# Designing an antibody against a bacterial alpha-1,6-glucosidase domain-containing protein

The target is an alpha-1,6-glucosidase domain-containing protein from bacteria.

Target sequence: NANIKPAPADIAYARDTFRDLLAIRSSSTLFRLRTAEDIKQRLRFFNTGPSQVPTVIAAHIDGKGYAGARFKSITYLINVDKVAQRITVDEEKGRNYQLHPVHTRMTAGDKRVASEAKYDKTTGTYVIPARSAVVFVEN

Starting antibody Fv, with VH and VL each numbered sequentially: VH: QVQLKESGPGLVAPSQSLSITCTVSGFSLTDVAISWIRQPPGKGLEWLGVIWEKGVAVYNSAFLSRLSISKDNSKSQVFLKMNSLQTDDTAIYYCVRYYRNVFDVWGAGTTVTVSS VL: DVLMTQTPLSLPVSLGDQASISCRSSQSVQDDDGTNYLEWYLQKPGQSPQLLIYKGSNRFSGVPDRFSGSGSGTDFTLKINRVEAEDLGLYYCFQVLQKPPTFGGGTKLEIK

Backbone model:
Amino acid sequence: NANIKPAPADIAYARDTFRDLLAIRSSSTLFRLRTAEDIKQRLRFFNTGPSQVPTVIAAHIDGKGYAGARFKSITYLINVDKVAQRITVDEEKGRNYQLHPVHTRMTAGDKRVASEAKYDKTTGTYVIPARSAVVFVEN
Amino acid sequence: QVQLKESGPGLVAPSQSLSITCTVSGFSLTDVAISWIRQPPGKGLEWLGVIWEKGVAVYNSAFLSRLSISKDNSKSQVFLKMNSLQTDDTAIYYCVRYYRNVFDVWGAGTTVTVSS
Amino acid sequence: DVLMTQTPLSLPVSLGDQASISCRSSQSVQDDDGTNYLEWYLQKPGQSPQLLIYKGSNRFSGVPDRFSGSGSGTDFTLKINRVEAEDLGLYYCFQVLQKPPTFGGGTKLEIK
């Protein structure tokens, strides 16, 4: 039934977005921490208390000294809301972050990330587009 | 037959704004992206920006402060606006189809001369 | 920005010769799945650029088989097996992986 069949552009968007997530995961061993101790030392979730924005997952992974990390640290955010979300994390002030290179390539599946995702170093504030996964990295 | 045709002002005075319209046929702007590329005389080609299928525009950082790309899907038109023109903005301006990660079809280009 | 360096800048040939044009990028233009986002174009005098090769080695529709592209990562070559008069003009390589997409400086293929 043509009325319920996804359009070719929607299929391509899902494919390309999934490819991008796989490429980001493979770009750094920080997405594949080997031991429970590595996880305890390096992974830190934010936006977890009673005042949390319930549609956003935000986490930092420390990469210092970790083989295959390629980045000093990363912060990733997943916004499942239908509107853009703003998350302020005091602990994230002062980071020297850029978007992961996969987000900024011409081949990126989610074209909004390069222009709409923001990080403000002075306030520790992230802006994340609706229904998106965004990764920031420090080289 | 896929075609792109640029229409622009020809001659523009310095400090003024440039507006160019790209009219497309043979495909829908909802299915492909359109990019703008220019070629200054005797120089190589420069990518200016792209407007994606869903209307998000992305620009070369060198032009970010003075460049705007928009479109009207129902009219099959893509628009380039560039502010604060100077003589080194003299170039042939092309709209180019970007489809499946390939710049596959170019317009014929429109020449813009910035001169007093 | 990714710098694209073409050599030679000028390539004089006789008709029927083999021609070879080199393109090197300052960063890899190969994606994680092995795809090379490198295009080759011919611009004849007074015309817009015409796509010859996409994704490193694929001939675009209607391009004669005397054109071939090879290479990967940062080093690419366009070969023209037997140059014809219609092949004369300005050749560009173009990386389309990284933003901004960037062009080489061009190679002029001309008669000796």
């Amino acid at each position: 039934n043509a009325n319920i069949k996804p359009a070719p552009a929607d299929i391509a968007y899902a494919r390309d977005t999934f490819r991008d997530l796989l490429a980001i995961r493979s770009s750094s061993t920080l997405f594949r921490l080997r031991t429970a101790e590595d996880i305890k030392q390096r992974l830190r979730f934010f936006n977890t208390g009673p005042s949390q924005v319930p549609t956003v997952i935000a986490a930092h992974i420390d990469g210092k000294g970790y083989a295959g990390a390629r980045f000093k640290s990363i912060t990733y955010l997943i916004n499942v809301d239908k509107v853009a979300q703003r998350i302020t994390v005091d602990e994230e002030k002062g980071r020297n972050y850029q978007l992961h290179p996969v987000h900024t390539r011409m081949t990126a599946g989610d074209k909004r990330v390069a222009s709409e995702a923001k990080y403000d170093k002075t306030t520790g504030t992230y802006v994340i587009p609706a229904r998106s996964a965004v990764v920031f990295v420090e080289n | 037959q896929v075609q792109l045709k640029e229409s622009g002002p020809g001659l523009v005075a310095p400090s003024q704004s440039l507006s160019i319209t790209c009219t497309v046929s043979g495909f829908s702007l909802t299915d492909v992206a359109i990019s703008w590329i220019r070629q200054p005389p005797g120089k190589g080609l420069e990518w200016l920006g792209v407007i994606w299928e869903k209307g998000v525009a992305v620009y070369n950082s060198a032009f970010l402060s003075r460049l705007s790309i928009s479109k009207d899907n129902s009219k099959s038109q893509v628009f380039l606006k560039m502010n604060s023109l100077q003589t080194d903005d003299t170039a042939i301006y092309y709209c180019v189809r970007y489809y499946r990660n390939v710049f596959d079809v170019w317009g014929a280009g429109t020449t813009v001369t910035v001169s007093s | 920005d990714v710098l694209m360096t073409q050599t030679p800048l000028s390539l004089p040939v006789s008709l029927g010769d083999q021609a070879s044009i080199s393109c090197r990028s300052s960063q890899s233009v190969q994606d994680d799945d092995g795809t090379n986002y490198l295009e080759w174009y011919l611009q004849k005098p007074g015309q817009s650029p015409q796509l010859l090769i996409y994704k490193g080695s694929n001939r675009f529709s209607g391009v004669p088989d005397r054109f071939s592209g090879s290479g990967s990562g940062t080093d690419f070559t366009l070969k023209i097996n037997r140059v014809e008069a219609e092949d004369l003009g300005l050749y560009y390589c173009f990386q389309v992986l990284q933003k901004p997409p960037t062009f080489g400086g061009g190679t002029k293929l001309e008669i000796k």

Every structure and binding effect described here is a computational prediction, not a measurement.

## Step 1: VL D32Y

VL D32, in CDR-L1, rests against A23 on a target helix. The D32Y variant is predicted to leave the antibody about as able to bind as before, so the parent sequence stays unchanged.

The tyrosine keeps target A23 and also reaches S27, V102 and R105, while VH Y98 gains a hydrogen bond to the backbone of target M106. The extra contact may only compensate for removing a negative charge near an arginine.

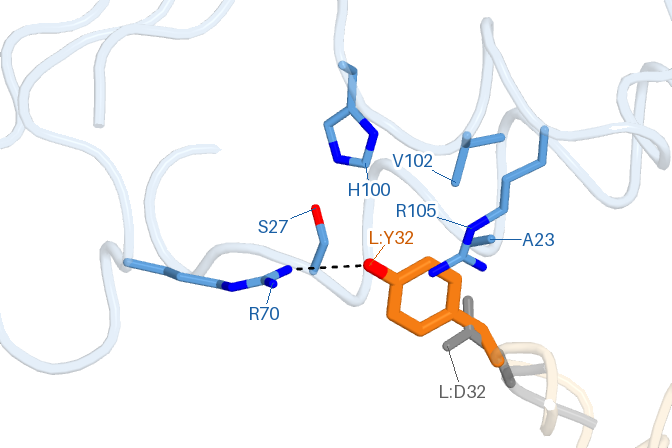
VL D32Y, with the old side chain in gray, the new one in orange, and target residues including A23, S27, V102 and R105 in blue. Dashes in these pictures mark polar contacts in a single prediction; the text counts only contacts that most of the models share.

## Step 2: VL V96P

VL V96, in CDR-L3, only grazes target M106. With proline in its place, the antibody's hold is expected to loosen sharply, and the mutation is dropped.

The variant cannot be placed reliably on the target. Proline restricts the backbone and lacks an amide hydrogen, so it may distort the loop where neighboring VL L97 hydrogen-bonds to target M106.

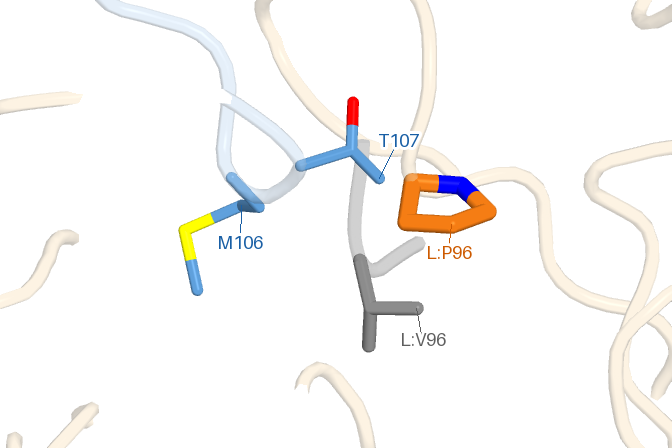
VL V96P, shown with target M106 and T107.

## Step 3: VH W52F / VL V96T

VH W52, in CDR-H2, lies against target M106 and K111, while VL V96 brushes the same methionine. Under W52F/V96T, predicted binding is better, and both mutations enter the parent sequence.

The smaller ring keeps target K111 but gives up M106, and the threonine remains peripheral. VH K54 gains a salt bridge to target D10, VH V56 meets target K111, and VH N101 loses target T107. A slimmer aromatic may let CDR-H2 settle closer, but neither mutation can be credited alone.

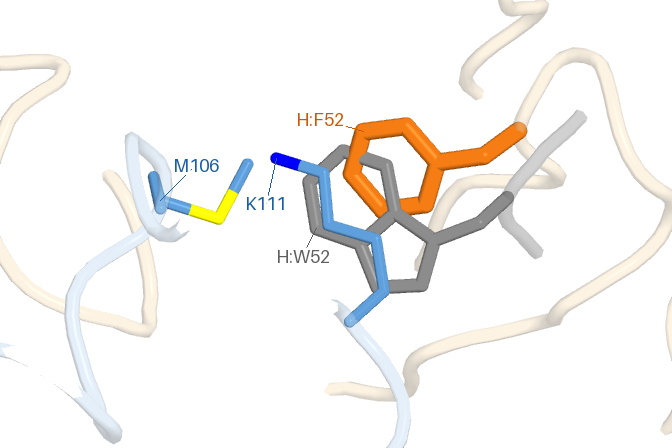
VH W52F beside target M106 and K111.

## Step 4: VL D32E

In the new parent sequence, VL D32 touches target A23 and forms a salt bridge with target R105. Provided D32E is present, the modelled hold tightens, so it is carried forward.

Glutamate keeps both interactions, and VH N101 regains target T107. The added methylene may let the acid reach the arginine with less strain.

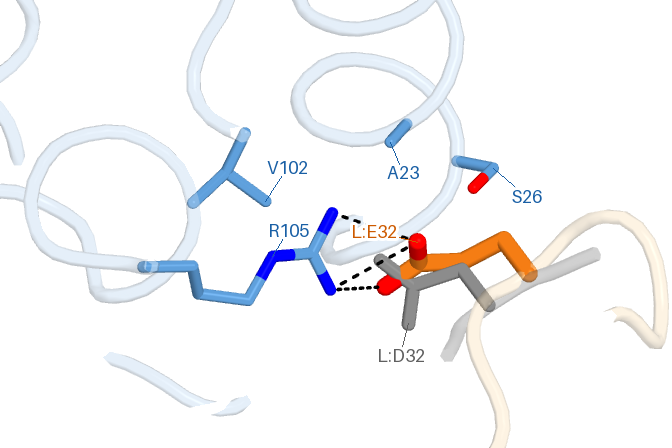
VL D32E among target A23, S26, V102 and R105.

## Step 5: VL K99I

VL K99, in CDR-L3, leans on target M106. The K99I variant is predicted to bind the target better and becomes the parent sequence.

Isoleucine lies along target T104, R105 and M106, and its backbone hydrogen-bonds to that of T104. VH V50 and VH F103 close around target M106, and VH A57 gains a backbone hydrogen bond to target S115. Meanwhile, framework residue VH W47 loses the methionine and VH K54 loses its salt bridge. A branched, uncharged side chain probably fits this target loop more snugly than flexible lysine.

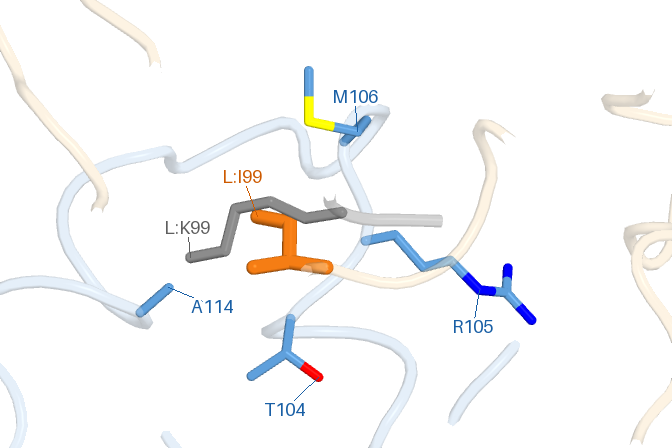
VL K99I with target T104, R105, M106 and A114.

## Step 6: VH F52M/Y98K

VH F52 now contacts target M106 and K111, and VH Y98, in CDR-H3, also touches that methionine. Under F52M/Y98K, computed binding is far worse, and the pair is discarded.

VH M52 only skims its partners, although VH K98 still reaches target M106. VH V50 loses target M106, and VH V56 loses target K111 and R112. New contacts elsewhere apparently cannot offset removing two rings and placing a charge beside a hydrophobic side chain.

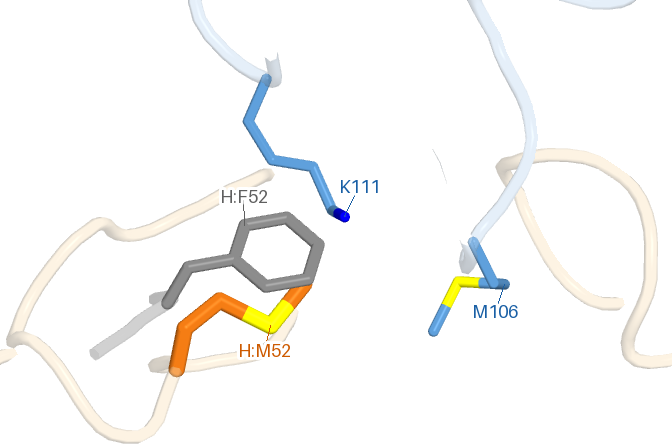
VH F52M, from the F52M/Y98K variant, near target M106 and K111.

## Step 7: VL D31P

VL D31, in CDR-L1, began with a salt bridge to target R105 but now hardly reaches it. The D31P variant is predicted to bind about as well as the parent sequence and is not kept.

Proline makes the same faint contact, suggesting that the acid contributes little in this setting.

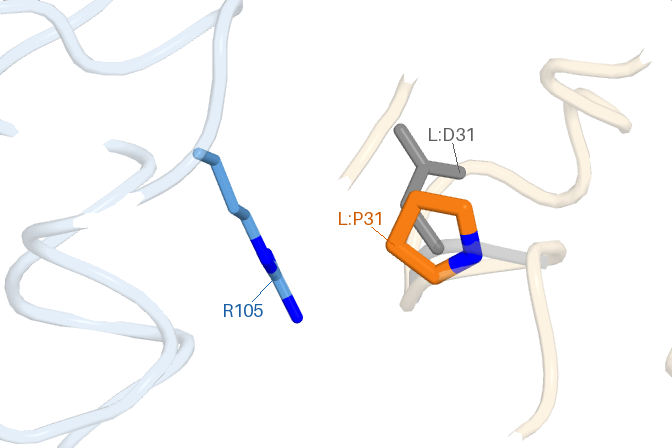
VL D31P next to target R105.

## Step 8: VL L97I

VL L97, in CDR-L3, sits against target R105 and shares a main-chain hydrogen bond with target M106. With L97I present, the antibody's grip is expected to stay about the same, so leucine remains.

Isoleucine preserves both interactions, though VH V50 slips off target M106 and VL Q98 no longer nestles against target P101. The swap is probably tolerated because the isomers are similarly hydrophobic and the hydrogen bond belongs to the backbone.

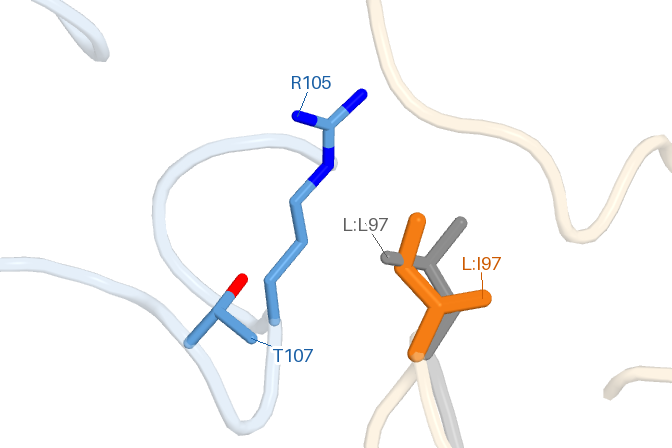
VL L97I alongside target R105 and T107.

## Step 9: VH F52P/Y98D

The rings of VH F52 and VH Y98 both contact target M106, and the former also meets target K111. Under F52P/Y98D, predicted binding is much worse, and the parent sequence stands.

Proline makes no lasting contact, and aspartate scarcely reaches the methionine. VH V56 loses target K111 and R112, and VH A57 loses its bond to target S115. Proline may reshape CDR-H2, and a short acid is a poor partner for methionine, but their effects cannot be separated here.

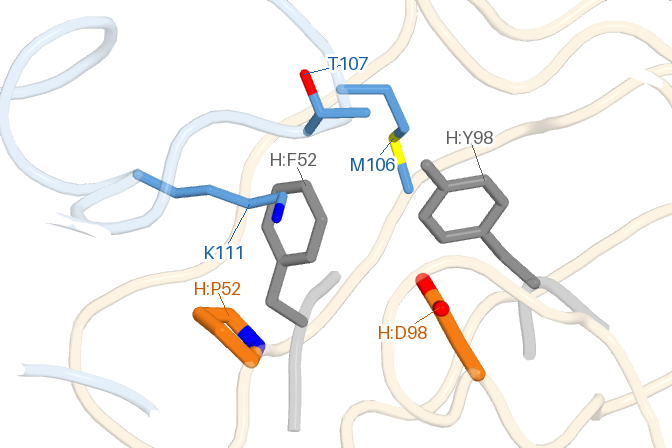
VH F52P/Y98D with target M106, T107 and K111.

## Step 10: VL E32Q/Y37A

In CDR-L1, VL E32 touches target A23 and pairs with target R105, while VL Y37 rests on target T107. The E32Q/Y37A variant is computed to be about equally able to bind and is not adopted.

Glutamine keeps target A23 without the salt bridge, and alanine has no stable partner. However, VL D31 now forms a salt bridge to target R105 and a hydrogen bond to target T107. This nearby acid may be covering for both losses.

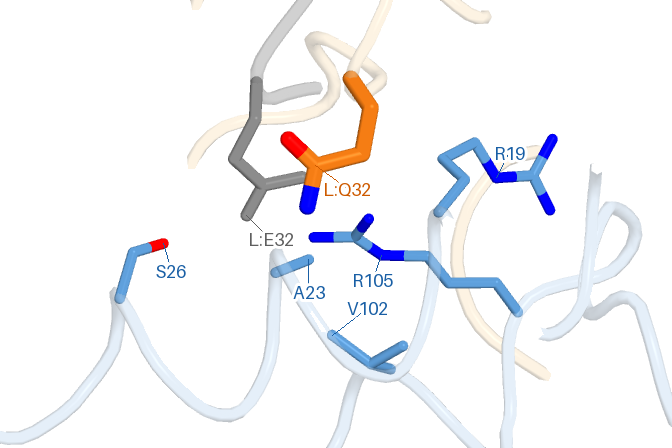
VL E32Q amid target R19, A23, S26, V102 and R105.

## Step 11: VH Y98F/N101T

In CDR-H3, VH Y98 contacts target M106 and VH N101 contacts target T107. With Y98F/N101T in place, the predicted hold is essentially steady, and the parent sequence is retained.

Both replacements keep those partners, though VH V50 loses the methionine. The ring at VH 98 seems to matter more than its hydroxyl, and threonine appears to be an adequate substitute for asparagine.

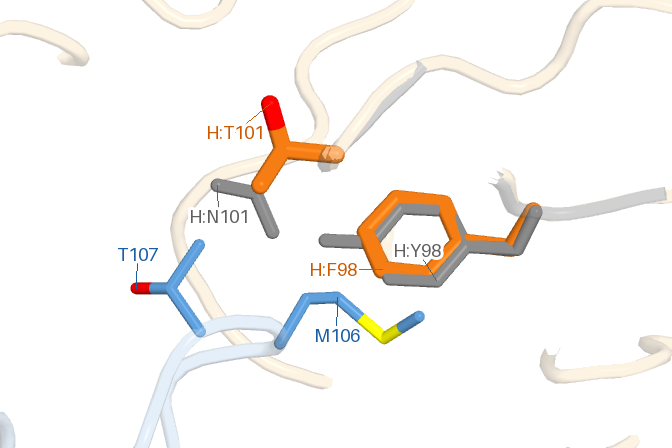
VH Y98F/N101T beside target M106 and T107.

## Step 12: VL D31N

VL D31 has only glancing contact with target R105. Under D31N, modelled binding is largely unaffected, and aspartate stays.

Asparagine is just as peripheral. As with proline, the charge looks dispensable, at least while VL E32 is there to engage the arginine.

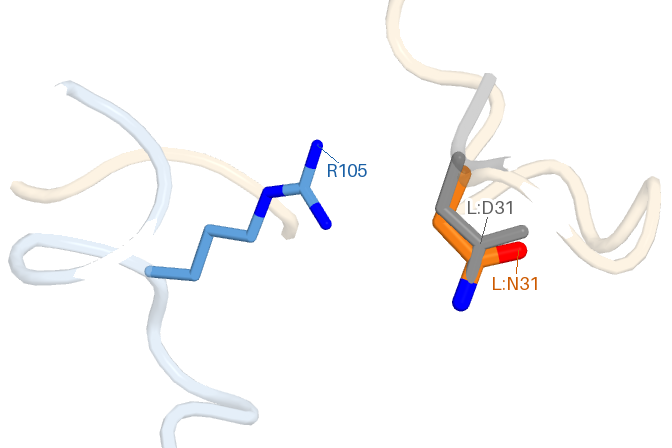
VL D31N near target R105.

## Step 13: VH F52M

VH F52, which lies against target M106 and K111, now changes on its own. The F52M variant is predicted to leave the antibody less able to bind and is set aside.

The new side chain keeps only target K111. Across the interface, VL Q98 loses its hydrogen bonds to the backbone of target P101 and T104. A flexible chain probably braces the site less well than a flat ring. The decline is smaller than in step 6, suggesting that VH Y98K added harm there.

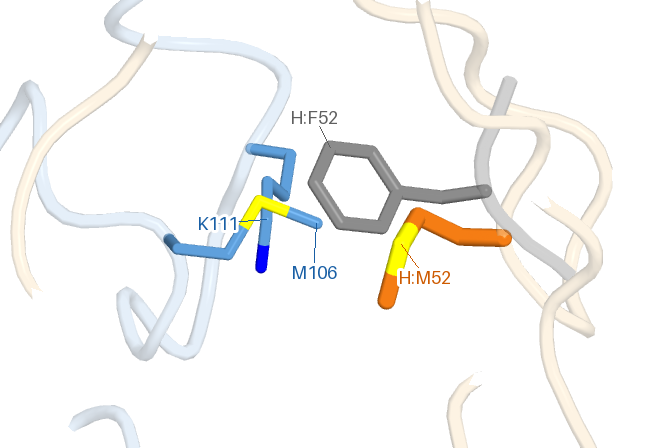
The single mutation VH F52M with target M106 and K111.

## Step 14: VL Q98I

VL Q98, in CDR-L3, touches target P101 and hydrogen-bonds to the backbone of target P101 and T104, as well as to the T104 side chain. With Q98I present, the hold is expected to loosen, so glutamine stays.

Isoleucine finds no consistent contact, and VH A57 loses its bond to target S115, although VH W47 and VH K54 recover earlier partners. The likely cost is the glutamine amide, whose hydrogen bonds a hydrocarbon cannot replace.

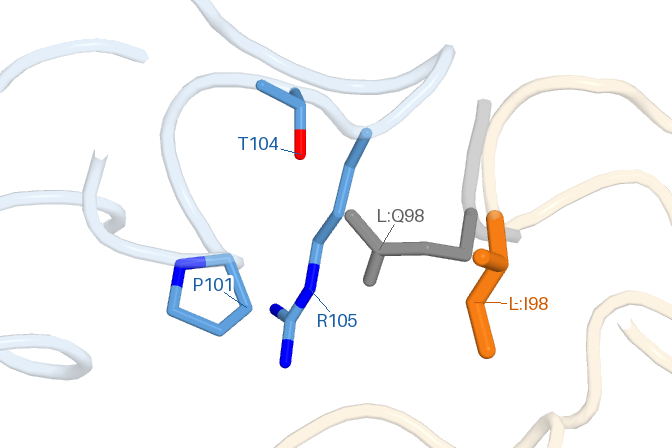
VL Q98I with target P101, T104 and R105.

## The final design

The best design carries VH W52F and VL D32E/V96T/K99I. It is predicted to bind far better than the starting antibody, and its interface is modelled with confidence.

Final sequence: VH: QVQLKESGPGLVAPSQSLSITCTVSGFSLTDVAISWIRQPPGKGLEWLGVIFEKGVAVYNSAFLSRLSISKDNSKSQVFLKMNSLQTDDTAIYYCVRYYRNVFDVWGAGTTVTVSS VL: DVLMTQTPLSLPVSLGDQASISCRSSQSVQDEDGTNYLEWYLQKPGQSPQLLIYKGSNRFSGVPDRFSGSGSGTDFTLKINRVEAEDLGLYYCFQTLQIPPTFGGGTKLEIK

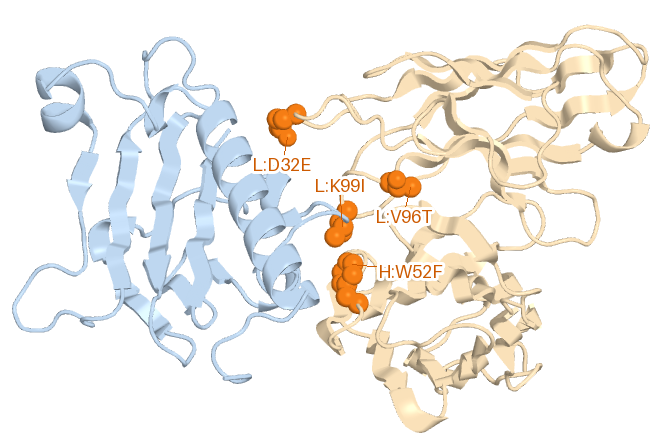
The final complex, with the target in pale blue, the antibody in pale orange and the mutated side chains as orange spheres.

## What this target wants

The predictions favor a hydrophobic pocket around target M106, built from VH V50, F52, Y98 and F103 together with VL I99 and P101. They prefer aromatic rings at VH 52 and 98, with either tyrosine or phenylalanine tolerated at the latter. VH V56, A57 and V58 extend the interface over target K111, R112, A114 and S115.

In CDR-L3, they favor aliphatic side chains at VL 97 and 99, whose backbones bond to the target's, flanking a hydrogen-bonding glutamine at VL 98. In CDR-L1, they favor an acid within reach of target R105: glutamate serves at VL 32, and VL D31 may be able to stand in.

The changes they disfavor are proline at VL 96, isoleucine at VL 98, and removing the ring at VH 52, especially together with a charged residue at VH 98.